An arginine projecting from a helix of Rpo11, a subunit of DNA-directed RNA polymerase, was the landmark of this site: both chains of the starting antibody Fv reached it. All structures and binding effects described here came from computation, and none was measured.

Target sequence: MELKVLEKGKDFIKIEVKGESISFINLIKEELWNDENVSEAAWIKEHPYMAEPKLFVKMKGKAKPEVAIERAIKRISVKLKELEGEFKRALKD

Starting antibody: VH: QVQLQQWGAGLLKPSETLSLTCAVYGGSFSRRLWSWIRQPPGKGLEWIGEISSRGLALYNPSLKSRVTMSVDTSKNQFSLKVSSVTAADTAVYFCARLFPVDEPDVVWGKGTTVTVSS VL: QSVLTQPPSASGTPGQRVSISCSGSSSDDDFLGVWWYQQLPGTAPKLLIFDGDGRPSGVPDRFSGSKSGTSASLAISGLRSEDEADYYCAASLRNTPFAVFGTGTKVTVL

This is the structural model for those sequences.
């Protein structure tokens, strides 16, 4: 997985995501829509074979898009750690 | 207009688990983040965590090992549990919609006083 | 942990203007979108200002918010005795993507 910031404005960011599935990017996009400060979250792939997928995020108001992205990723990460812990407990029973 | 109603047990002994619930009325539960905040007596506000209607939560790092949050989307409710409480967990606990934008609604519950006895 | 620093107190006589600052750490460049909350004694906080300078319906126009560089400010013009309360700023910071409250300011009306 490799990330590249393609474009960054006052209220938006566009990120190229190399070596990662659309399904994983879509997980982040769907959680971004739960942040009230996000006006748009989308993934874009211009060509199925020749373009890397991109994440576009635009904000309402003055909050920064990178903050919303990072918070969404951390919420997902917390859930995954909870799943891991529950699984380990279940194996001990 | 969004309104928040909260409840839960207010008197606990050390090592017990604090459990609070907040119900959301008069507005959308989904596509928003819902927070718990606490205020120890005579002190400032401390953010505990947030949760989305998808049940994905983010916690204050200083508390994260003891805190869990959950949602019940059928009832438009979200809940807080704090395990292994001590006297340091004595506070007023609030549920809130912390960062509204555009046309903000009512954002805070009335608070629940929680006392952890010695 | 990152904190938003506010003066611990501010005071004025009725009719005066009082200003409260809210400042973050060296990572404040991502400190955008500030919310201000008023807390009357024994009550839950109430939203006064959203997103730096937005004022909810029902909040008097003598309350105003502004942002300059790496800090934010709440101003209360025409100070009234009912403005005696604690005031908190809140924001989400880039280096700590958690919510952060200001240290709080007690406003006293003399």
């Amino acid at each position: 997985m490799e990330l590249k910031v393609l474009e960054k404005g006052k209220d938006f960011i566009k990120i190229e995501v190399k070596g990662e599935s659309i399904s994983f990017i879509n997980l982040i996009k769907e959680e971004l829509w739960n942040d009230e400060n996000v006006s748009e979250a989308a993934w874009i792939k211009e060509h199925p074979y020749m373009a890397e997928p991109k994440l576009f995020v635009k904000m309402k108001g003055k909050a920064k898009p990178e903050v919303a992205i990072e918070r969404a990723i951390k919420r997902i990460s917390v859930k995954l750690k909870e799943l891991e812990g529950e699984f380990k407990r279940a194996l001990k029973d | 207009q969004v309104q928040l109603q909260q409840w839960g047990a207010g008197l606990l002994k050390p090592s017990e688990t604090l459990s609070l619930t907040c119900a959301v009325y008069g507005g959308s539960f989904s596509r928003r983040l819902w927070s718990w905040i606490r205020q120890p007596p005579g002190k400032g506000l401390e953010w505990i965590g947030e949760i989305s209607s998808r049940g994905l939560a983010l916690y204050n790092p200083s508390l994260k090992s003891r805190v869990t949050m959950s949602v019940d989307t059928s009832k438009n409710q979200f809940s807080l549990k704090v395990s292994s409480v001590t006297a340091a967990d004595t506070a007023v606990y609030f549920c809130a919609r912390l960062f509204p934008v555009d046309e903000p609604d009512v954002v805070w519950g009335k608070g629940t006083t929680v006392t952890v006895s010695s | 942990q990152s904190v938003l620093t506010q003066p611990p107190s501010a005071s004025g006589t009725p009719g005066q203007r009082v200003s409260i600052s809210c400042s973050g750490s060296s990572s404040d460049d991502d400190f955008l979108g500030v919310w201000w909350y008023q807390q009357l004694p024994g009550t839950a906080p109430k939203l006064l200002i959203f997103d730096g300078d937005g004022r909810p319906s029902g909040v008097p126009d003598r309350f105003s918010g502004s942002k300059s560089g790496t800090s934010a400010s709440l101003a209360i013009s025409g100070l009234r005795s009912e403005d005696e309360a604690d005031y908190y700023c809140a924001a989400s910071l880039r280096n700590t993507p958690f919510a952060v409250f200001g240290t709080g300011t007690k406003v006293t009306v003399l």

Numbering runs sequentially along each chain. Antibody residues are labelled heavy or light, and all others belong to the target.

That arginine, Arg71, formed a salt bridge with heavy Glu50, as did Arg75, and hydrogen-bonded to light Ser92 and the backbone of light Pro97. The heavy chain also covered a largely acidic stretch from Glu30 to Asn37, while the light chain faced a loop bearing Lys62 and Lys64. Each step was compared with the parent sequence, the best design up to that point.

Step 1 combined heavy Arg31His with heavy Leu58Tyr, and the predicted effect on binding was negative. In CDR-H1, the histidine rested on Trp33, giving up the arginine's backbone hydrogen bond to Asn34. In CDR-H2, the tyrosine left Lys74 and hydrogen-bonded to Glu31. The antibody shifted and heavy Glu50 lost its bridge to Arg71, which may have outweighed the new bond.

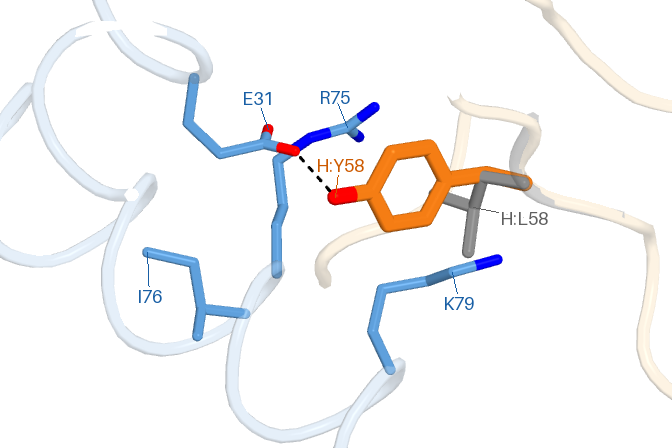
Heavy Leu58Tyr near Glu31, Arg75 and Lys79, with the parent overlaid on the new pose (old side chain gray, new orange, target residues blue). Only one of the repeated predictions is pictured each time, with dashes for its possible hydrogen bonds; the text follows the consensus of the predictions, so the two can differ.

Once heavy Ser52Leu and heavy Phe99Met were made in step 2, the antibody was predicted to grip far more loosely. The CDR-H2 serine had hydrogen-bonded to Glu31 and nestled against Asn34, while the CDR-H3 phenylalanine had only grazed the target. Leucine is bulkier and lacks a hydroxyl, a plausible problem, but the variant could not be placed reliably and either mutation might have been responsible.

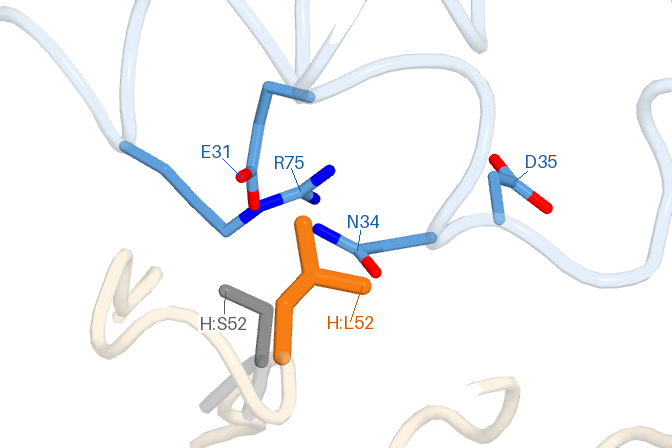
Heavy Ser52Leu, overlaid on the parent pose, beside Glu31, Asn34, Asp35 and Arg75.

The step 3 variant, light Gly52Glu with light Phe98Tyr, was predicted to bind more tightly. In CDR-L2, the glutamate lay against Lys62, where glycine had made no lasting contact. In CDR-L3, the tyrosine leaned on Lys74, whereas phenylalanine had merely brushed Arg71. An acid and a hydroxyl could both suit these basic surroundings, though their contributions were not separated. Both entered the parent sequence.

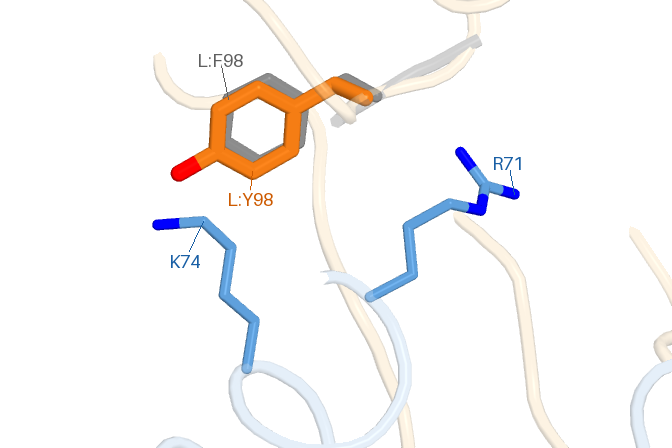
Light Phe98Tyr beside Arg71 and Lys74.

Step 4 paired heavy Glu50Tyr with heavy Tyr59Arg in CDR-H2, and the computed effect was strongly negative. The new tyrosine scarcely reached Arg75, and the salt bridges to Arg71 and Arg75 were gone. The new arginine traded packing on Val78 for a bridge to Glu82, and the antibody moved, losing backbone bonds to Asn34. Leaving the target's arginines without their acidic partner was a likely cost.

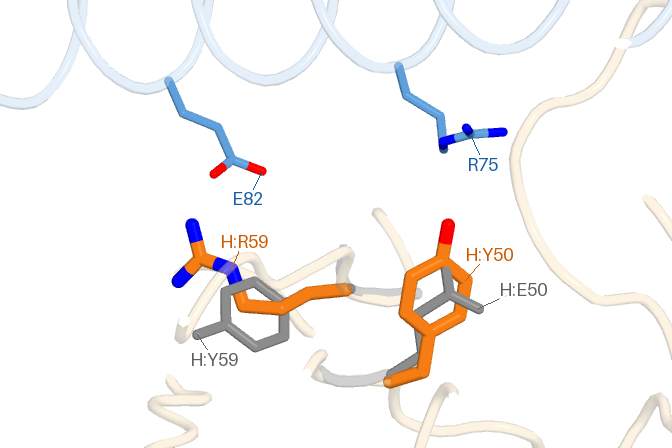
Heavy Glu50Tyr and heavy Tyr59Arg near Arg75 and Glu82, with the parent overlaid on the new pose.

With heavy Leu33Ile and light Asp51Asn made in step 5, the modelled grip became much looser. The CDR-H1 isoleucine kept Asp35 but lost the leucine's contact with Arg75 and its main-chain bond to Asn34. The CDR-L2 aspartate had packed against Gly61 and bonded to the Lys62 backbone, while asparagine hardly met either. Conservative as both looked, altered branching or lost charge apparently mattered.

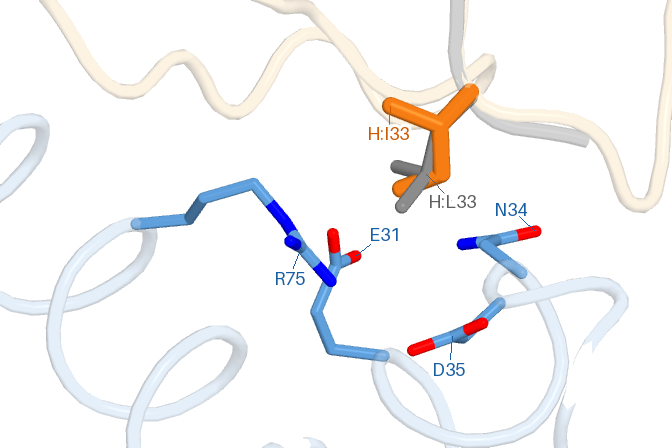
Heavy Leu33Ile among Glu31, Asn34, Asp35 and Arg75.

In step 6, heavy Phe99Tyr had a negative predicted effect. Both residues made a backbone hydrogen bond to Asn37, so the direct contact did not explain the result. Heavy Arg31 and heavy Leu33 lost backbone bonds to Asn34, suggesting that the added hydroxyl disturbed the neighbouring loop.

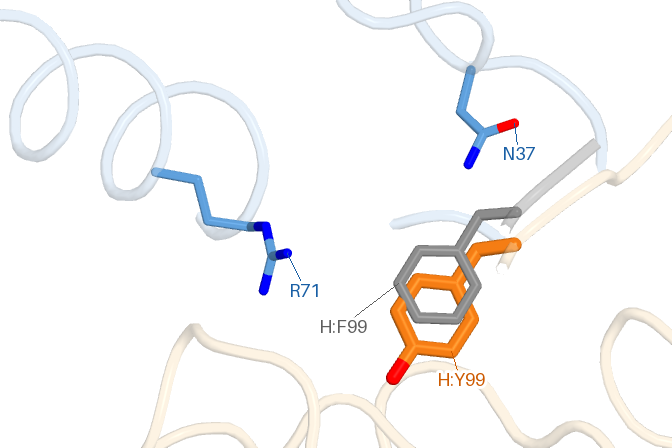
Heavy Phe99Tyr beside Asn37 and Arg71.

Once heavy Ala57Leu was made in step 7, the expected grip loosened. The leucine settled against Val78, which alanine had only skimmed, but nearby heavy Gly55 lost its backbone bond to Lys79. The added hydrophobic contact may have come at the expense of how CDR-H2 sat on the helix.

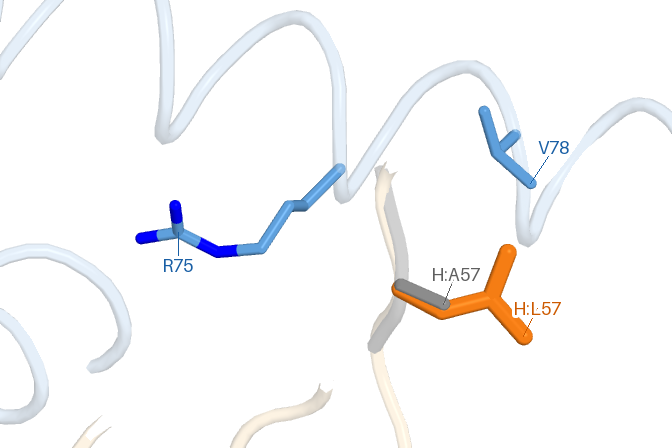
Heavy Ala57Leu beside Arg75 and Val78.

The step 8 variant, heavy Phe99Lys with light Pro97Asn, was predicted to bind less tightly. The lysine lost the backbone bond to Asn37 and brought a positive charge close to Arg71. The CDR-L3 asparagine kept the proline's contacts with Arg71 and Lys74 but released Glu70. Light Ser92 also lost its bond to Arg71. Repulsion was a reasonable suspect, though it was not isolated.

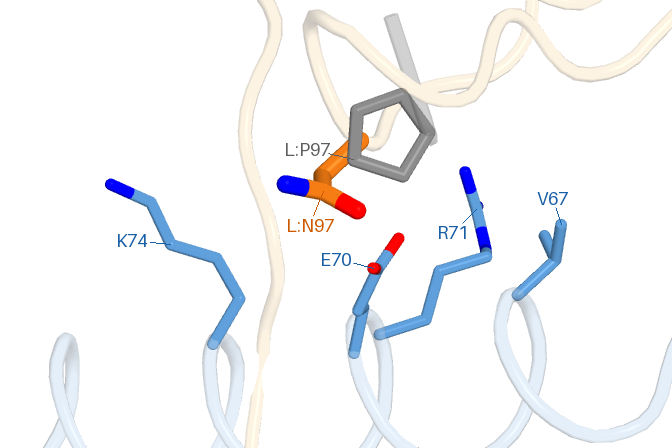
Light Pro97Asn near Val67, Glu70, Arg71 and Lys74.

The computed effect of heavy Ser53Gln in step 9 was neutral. The longer CDR-H2 side chain turned a marginal contact with Asn34 into a hydrogen bond, while heavy Arg31 lost its backbone bond to the same residue. One interaction seemingly replaced another.

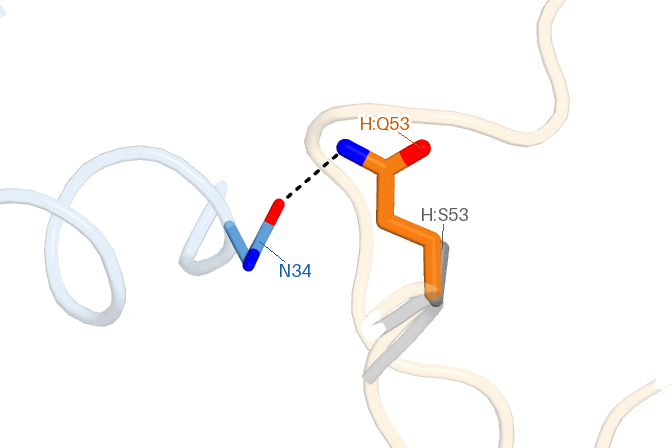
Heavy Ser53Gln beside Asn34.

After heavy Ala57Val in step 10, the antibody was predicted to hold on far more loosely. Like alanine, valine only skimmed Arg75 and Val78, yet backbone bonds from heavy Gly55 to Lys79 and heavy Arg32 to Asn34 disappeared. Since the larger leucine had cost less, branching close to the backbone was a likelier explanation than size alone.

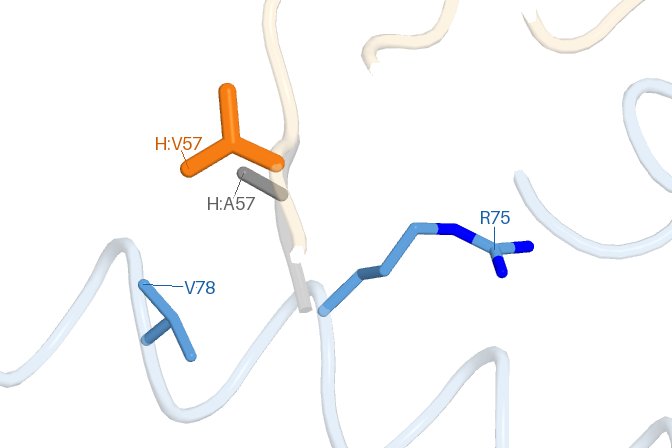
Heavy Ala57Val beside Arg75 and Val78.

The heavy Phe99Asn variant of step 11 was computed to bind much less tightly. The backbone bond to Asn37 gave way to faint contacts, and heavy Arg97 lost its salt bridge to Glu36, although heavy Arg32 gained one. Together with the tyrosine result, this suggested that a plain aromatic ring helped hold CDR-H3 in shape.

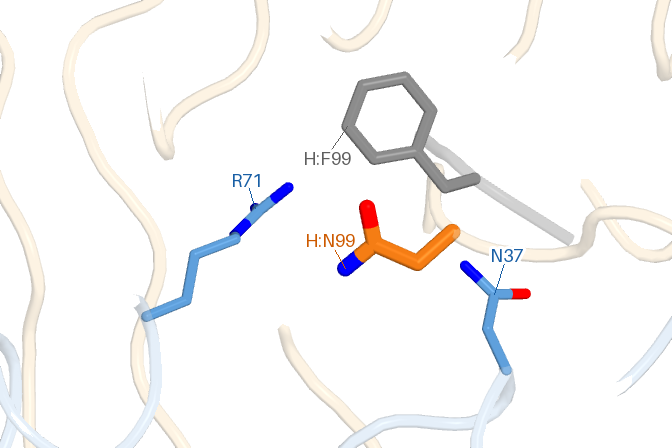
Heavy Phe99Asn beside Asn37 and Arg71.

Step 12 joined heavy Phe99Gln to light Asp51Tyr, with a strongly negative predicted effect. The glutamine lost the backbone bond to Asn37. The tyrosine bonded to Asn37 and lay along Lys62 and Ala63, but it removed an acid from beside the basic loop, and light Glu52 lost touch with Lys62. The new contacts apparently could not repay the missing phenylalanine, the missing charge, or both.

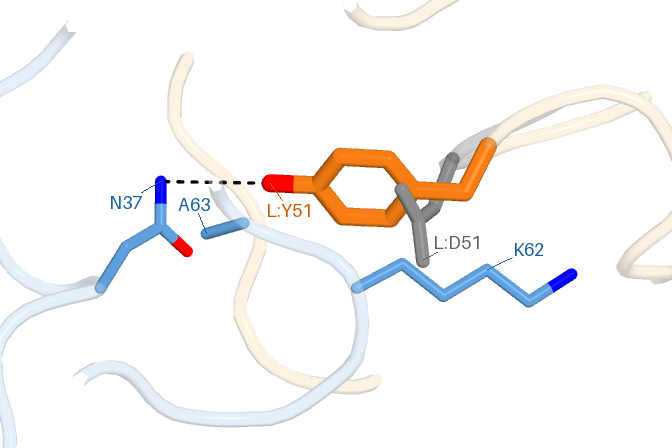
Light Asp51Tyr near Asn37, Lys62 and Ala63, with the parent overlaid on the new pose.

Once heavy Leu56Phe was made in step 13, the modelled grip stayed about the same. The CDR-H2 ring kept the leucine's contacts with Glu31, Arg75 and Lys79 and also reached Leu27 and Ile76. Meanwhile heavy Arg32 and heavy Leu33 lost main-chain bonds to Asn34, perhaps cancelling the extra packing.

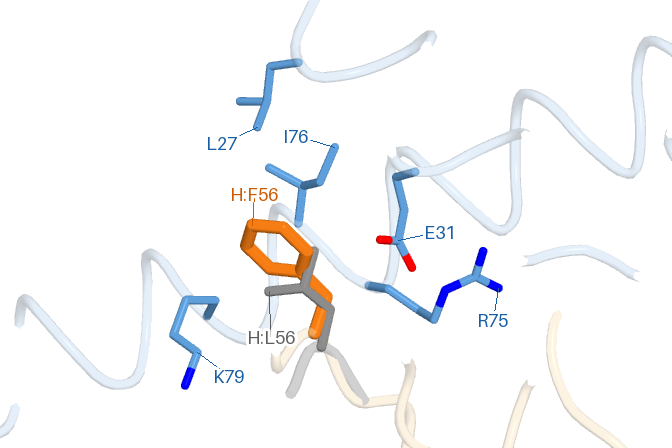
Heavy Leu56Phe among Leu27, Glu31, Arg75, Ile76 and Lys79.

The light Leu32Asp variant of step 14 was predicted to bind more tightly. This CDR-L1 leucine had touched Lys64 and Val67, and aspartate kept only Lys64. No salt bridge appeared and some CDR-H1 contacts lapsed, so contacts alone did not explain the gain. A negative charge probably suited the lysine-rich loop better than a hydrocarbon did. The mutation joined the parent sequence.

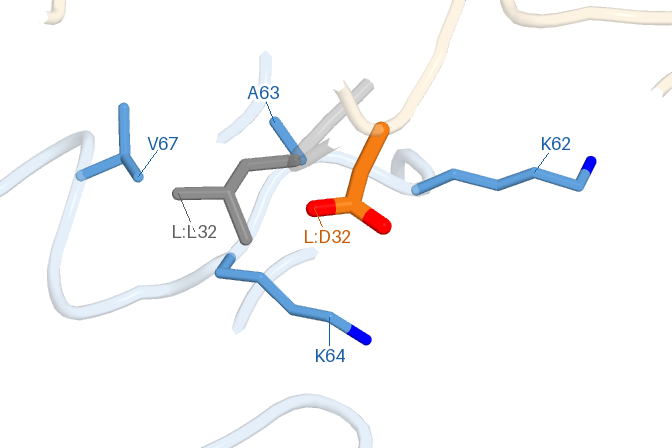
Light Leu32Asp near Lys62, Ala63, Lys64 and Val67.

Step 15 combined heavy Leu56Phe with heavy Val106Ala, and the computed effect was neutral. The ring again added Leu27 and Ile76 to the leucine's contacts, while the CDR-H3 position had no persistent target contact as either valine or alanine. As before, broader packing brought no predicted advantage.

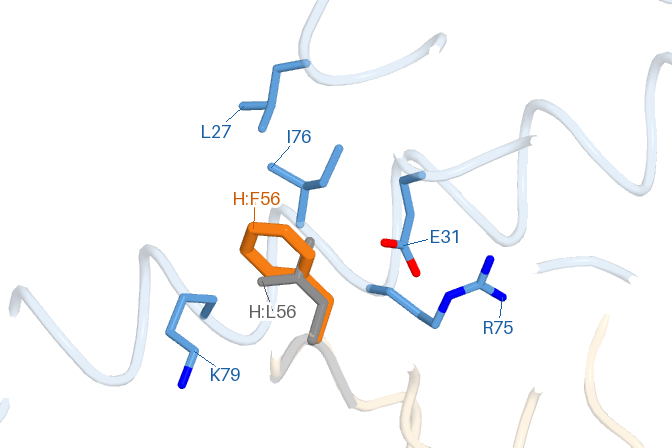
Heavy Leu56Phe with Leu27, Glu31, Arg75, Ile76 and Lys79 around it.

With heavy Arg31Thr and heavy Leu56Arg made in step 16, the expected grip was far looser. The threonine gave up Trp33 and Asn34. The new arginine formed a salt bridge with Glu31 but sat near the like charge of Lys79. The antibody shifted and heavy Glu50 lost its bridges to Arg71 and Arg75. A patch of mixed charge may have been better served by an uncharged side chain, though the threonine could also have contributed.

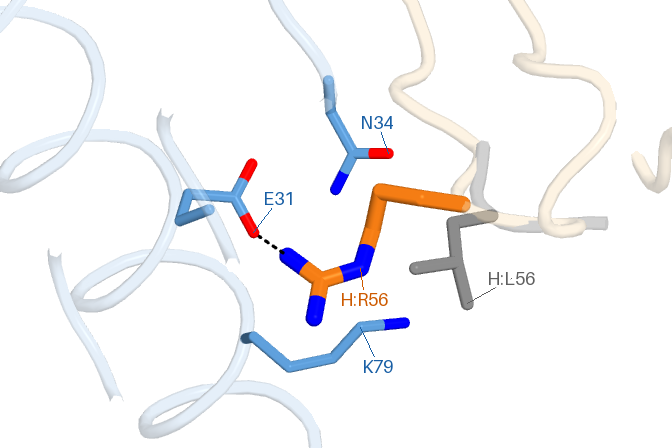
Heavy Leu56Arg near Glu31, Asn34 and Lys79, with the parent overlaid on the new pose.

The step 17 variant, light Asp53Asn with light Tyr98Gln, was predicted to bind about as tightly as the parent sequence. The CDR-L2 asparagine surrendered a salt bridge to Lys62. The glutamine made a backbone bond to Arg71, which the tyrosine had only grazed, while light Pro97 and light Ser92 lost theirs to that residue. Why these losses cost so little was unclear.

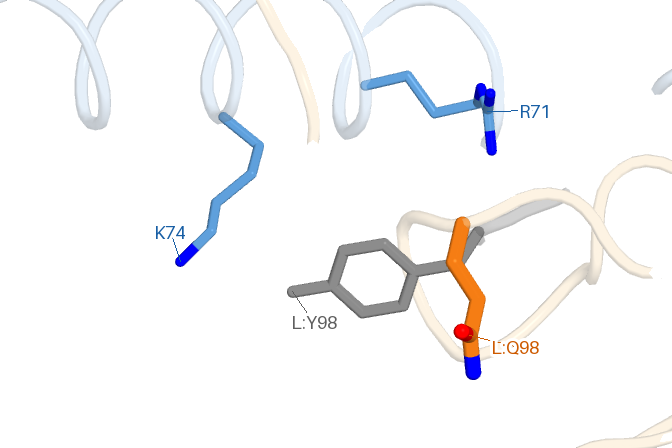
Light Tyr98Gln beside Arg71 and Lys74.

Step 18 paired light Gly33Tyr with light Glu52Asp, and the predicted effect was strongly negative. The CDR-L1 tyrosine pressed against Lys62 and Ala63, where glycine had hardly reached the loop, and the aspartate added a salt bridge to Lys62. These gains did not explain the outcome. The glycine may have provided room or backbone freedom, but that was not tested alone.

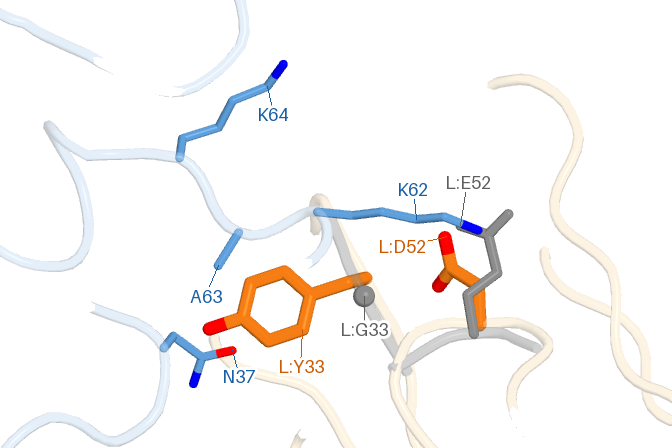
Light Gly33Tyr and light Glu52Asp near Asn37, Lys62, Ala63 and Lys64.

The best design was the one from step 14, carrying light Leu32Asp, light Gly52Glu and light Phe98Tyr. It was predicted to bind far better than the start, and its interface was modelled with confidence.

Final antibody: VH: QVQLQQWGAGLLKPSETLSLTCAVYGGSFSRRLWSWIRQPPGKGLEWIGEISSRGLALYNPSLKSRVTMSVDTSKNQFSLKVSSVTAADTAVYFCARLFPVDEPDVVWGKGTTVTVSS VL: QSVLTQPPSASGTPGQRVSISCSGSSSDDDFDGVWWYQQLPGTAPKLLIFDEDGRPSGVPDRFSGSKSGTSASLAISGLRSEDEADYYCAASLRNTPYAVFGTGTKVTVL

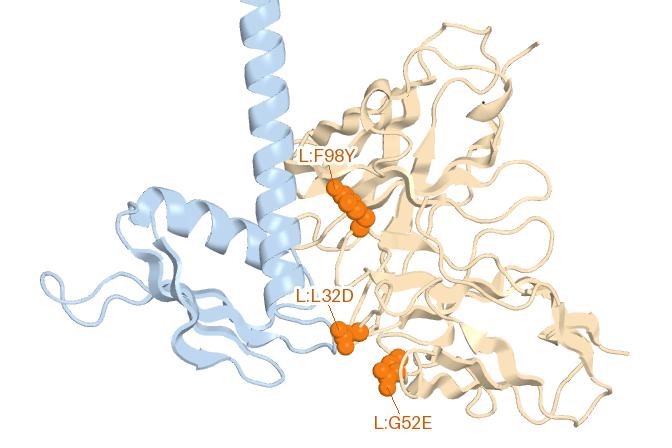
The final complex, with the target pale blue, the antibody pale orange and the side chains that differ from the start as orange spheres.

Overall, the predictions favored an acid at heavy 50 facing Arg71 and Arg75, a small hydrogen-bonding residue at heavy 52 facing Glu31, and arginines at heavy 54 and heavy 97 for Glu31 and Glu36. They favored leucine at heavy 33 and heavy 58 against Arg75, and accepted leucine or phenylalanine at heavy 56. Apart from that last tolerance, these preferences rested on contacts or paired mutations. Single mutations supported keeping heavy Ala57 small and heavy Phe99 a plain aromatic ring.

The predicted gains lay in the light chain, where acids at light 32, 51 and 52 faced the loop around Lys62 and Lys64, while light 53 and light 98 tolerated a joint change. The predictions argued against adding positive charge beside Arg71 or Lys79, tentatively against bulk at light Gly33, and against buying a new contact at the price of the salt bridges and backbone bonds that seated the heavy chain.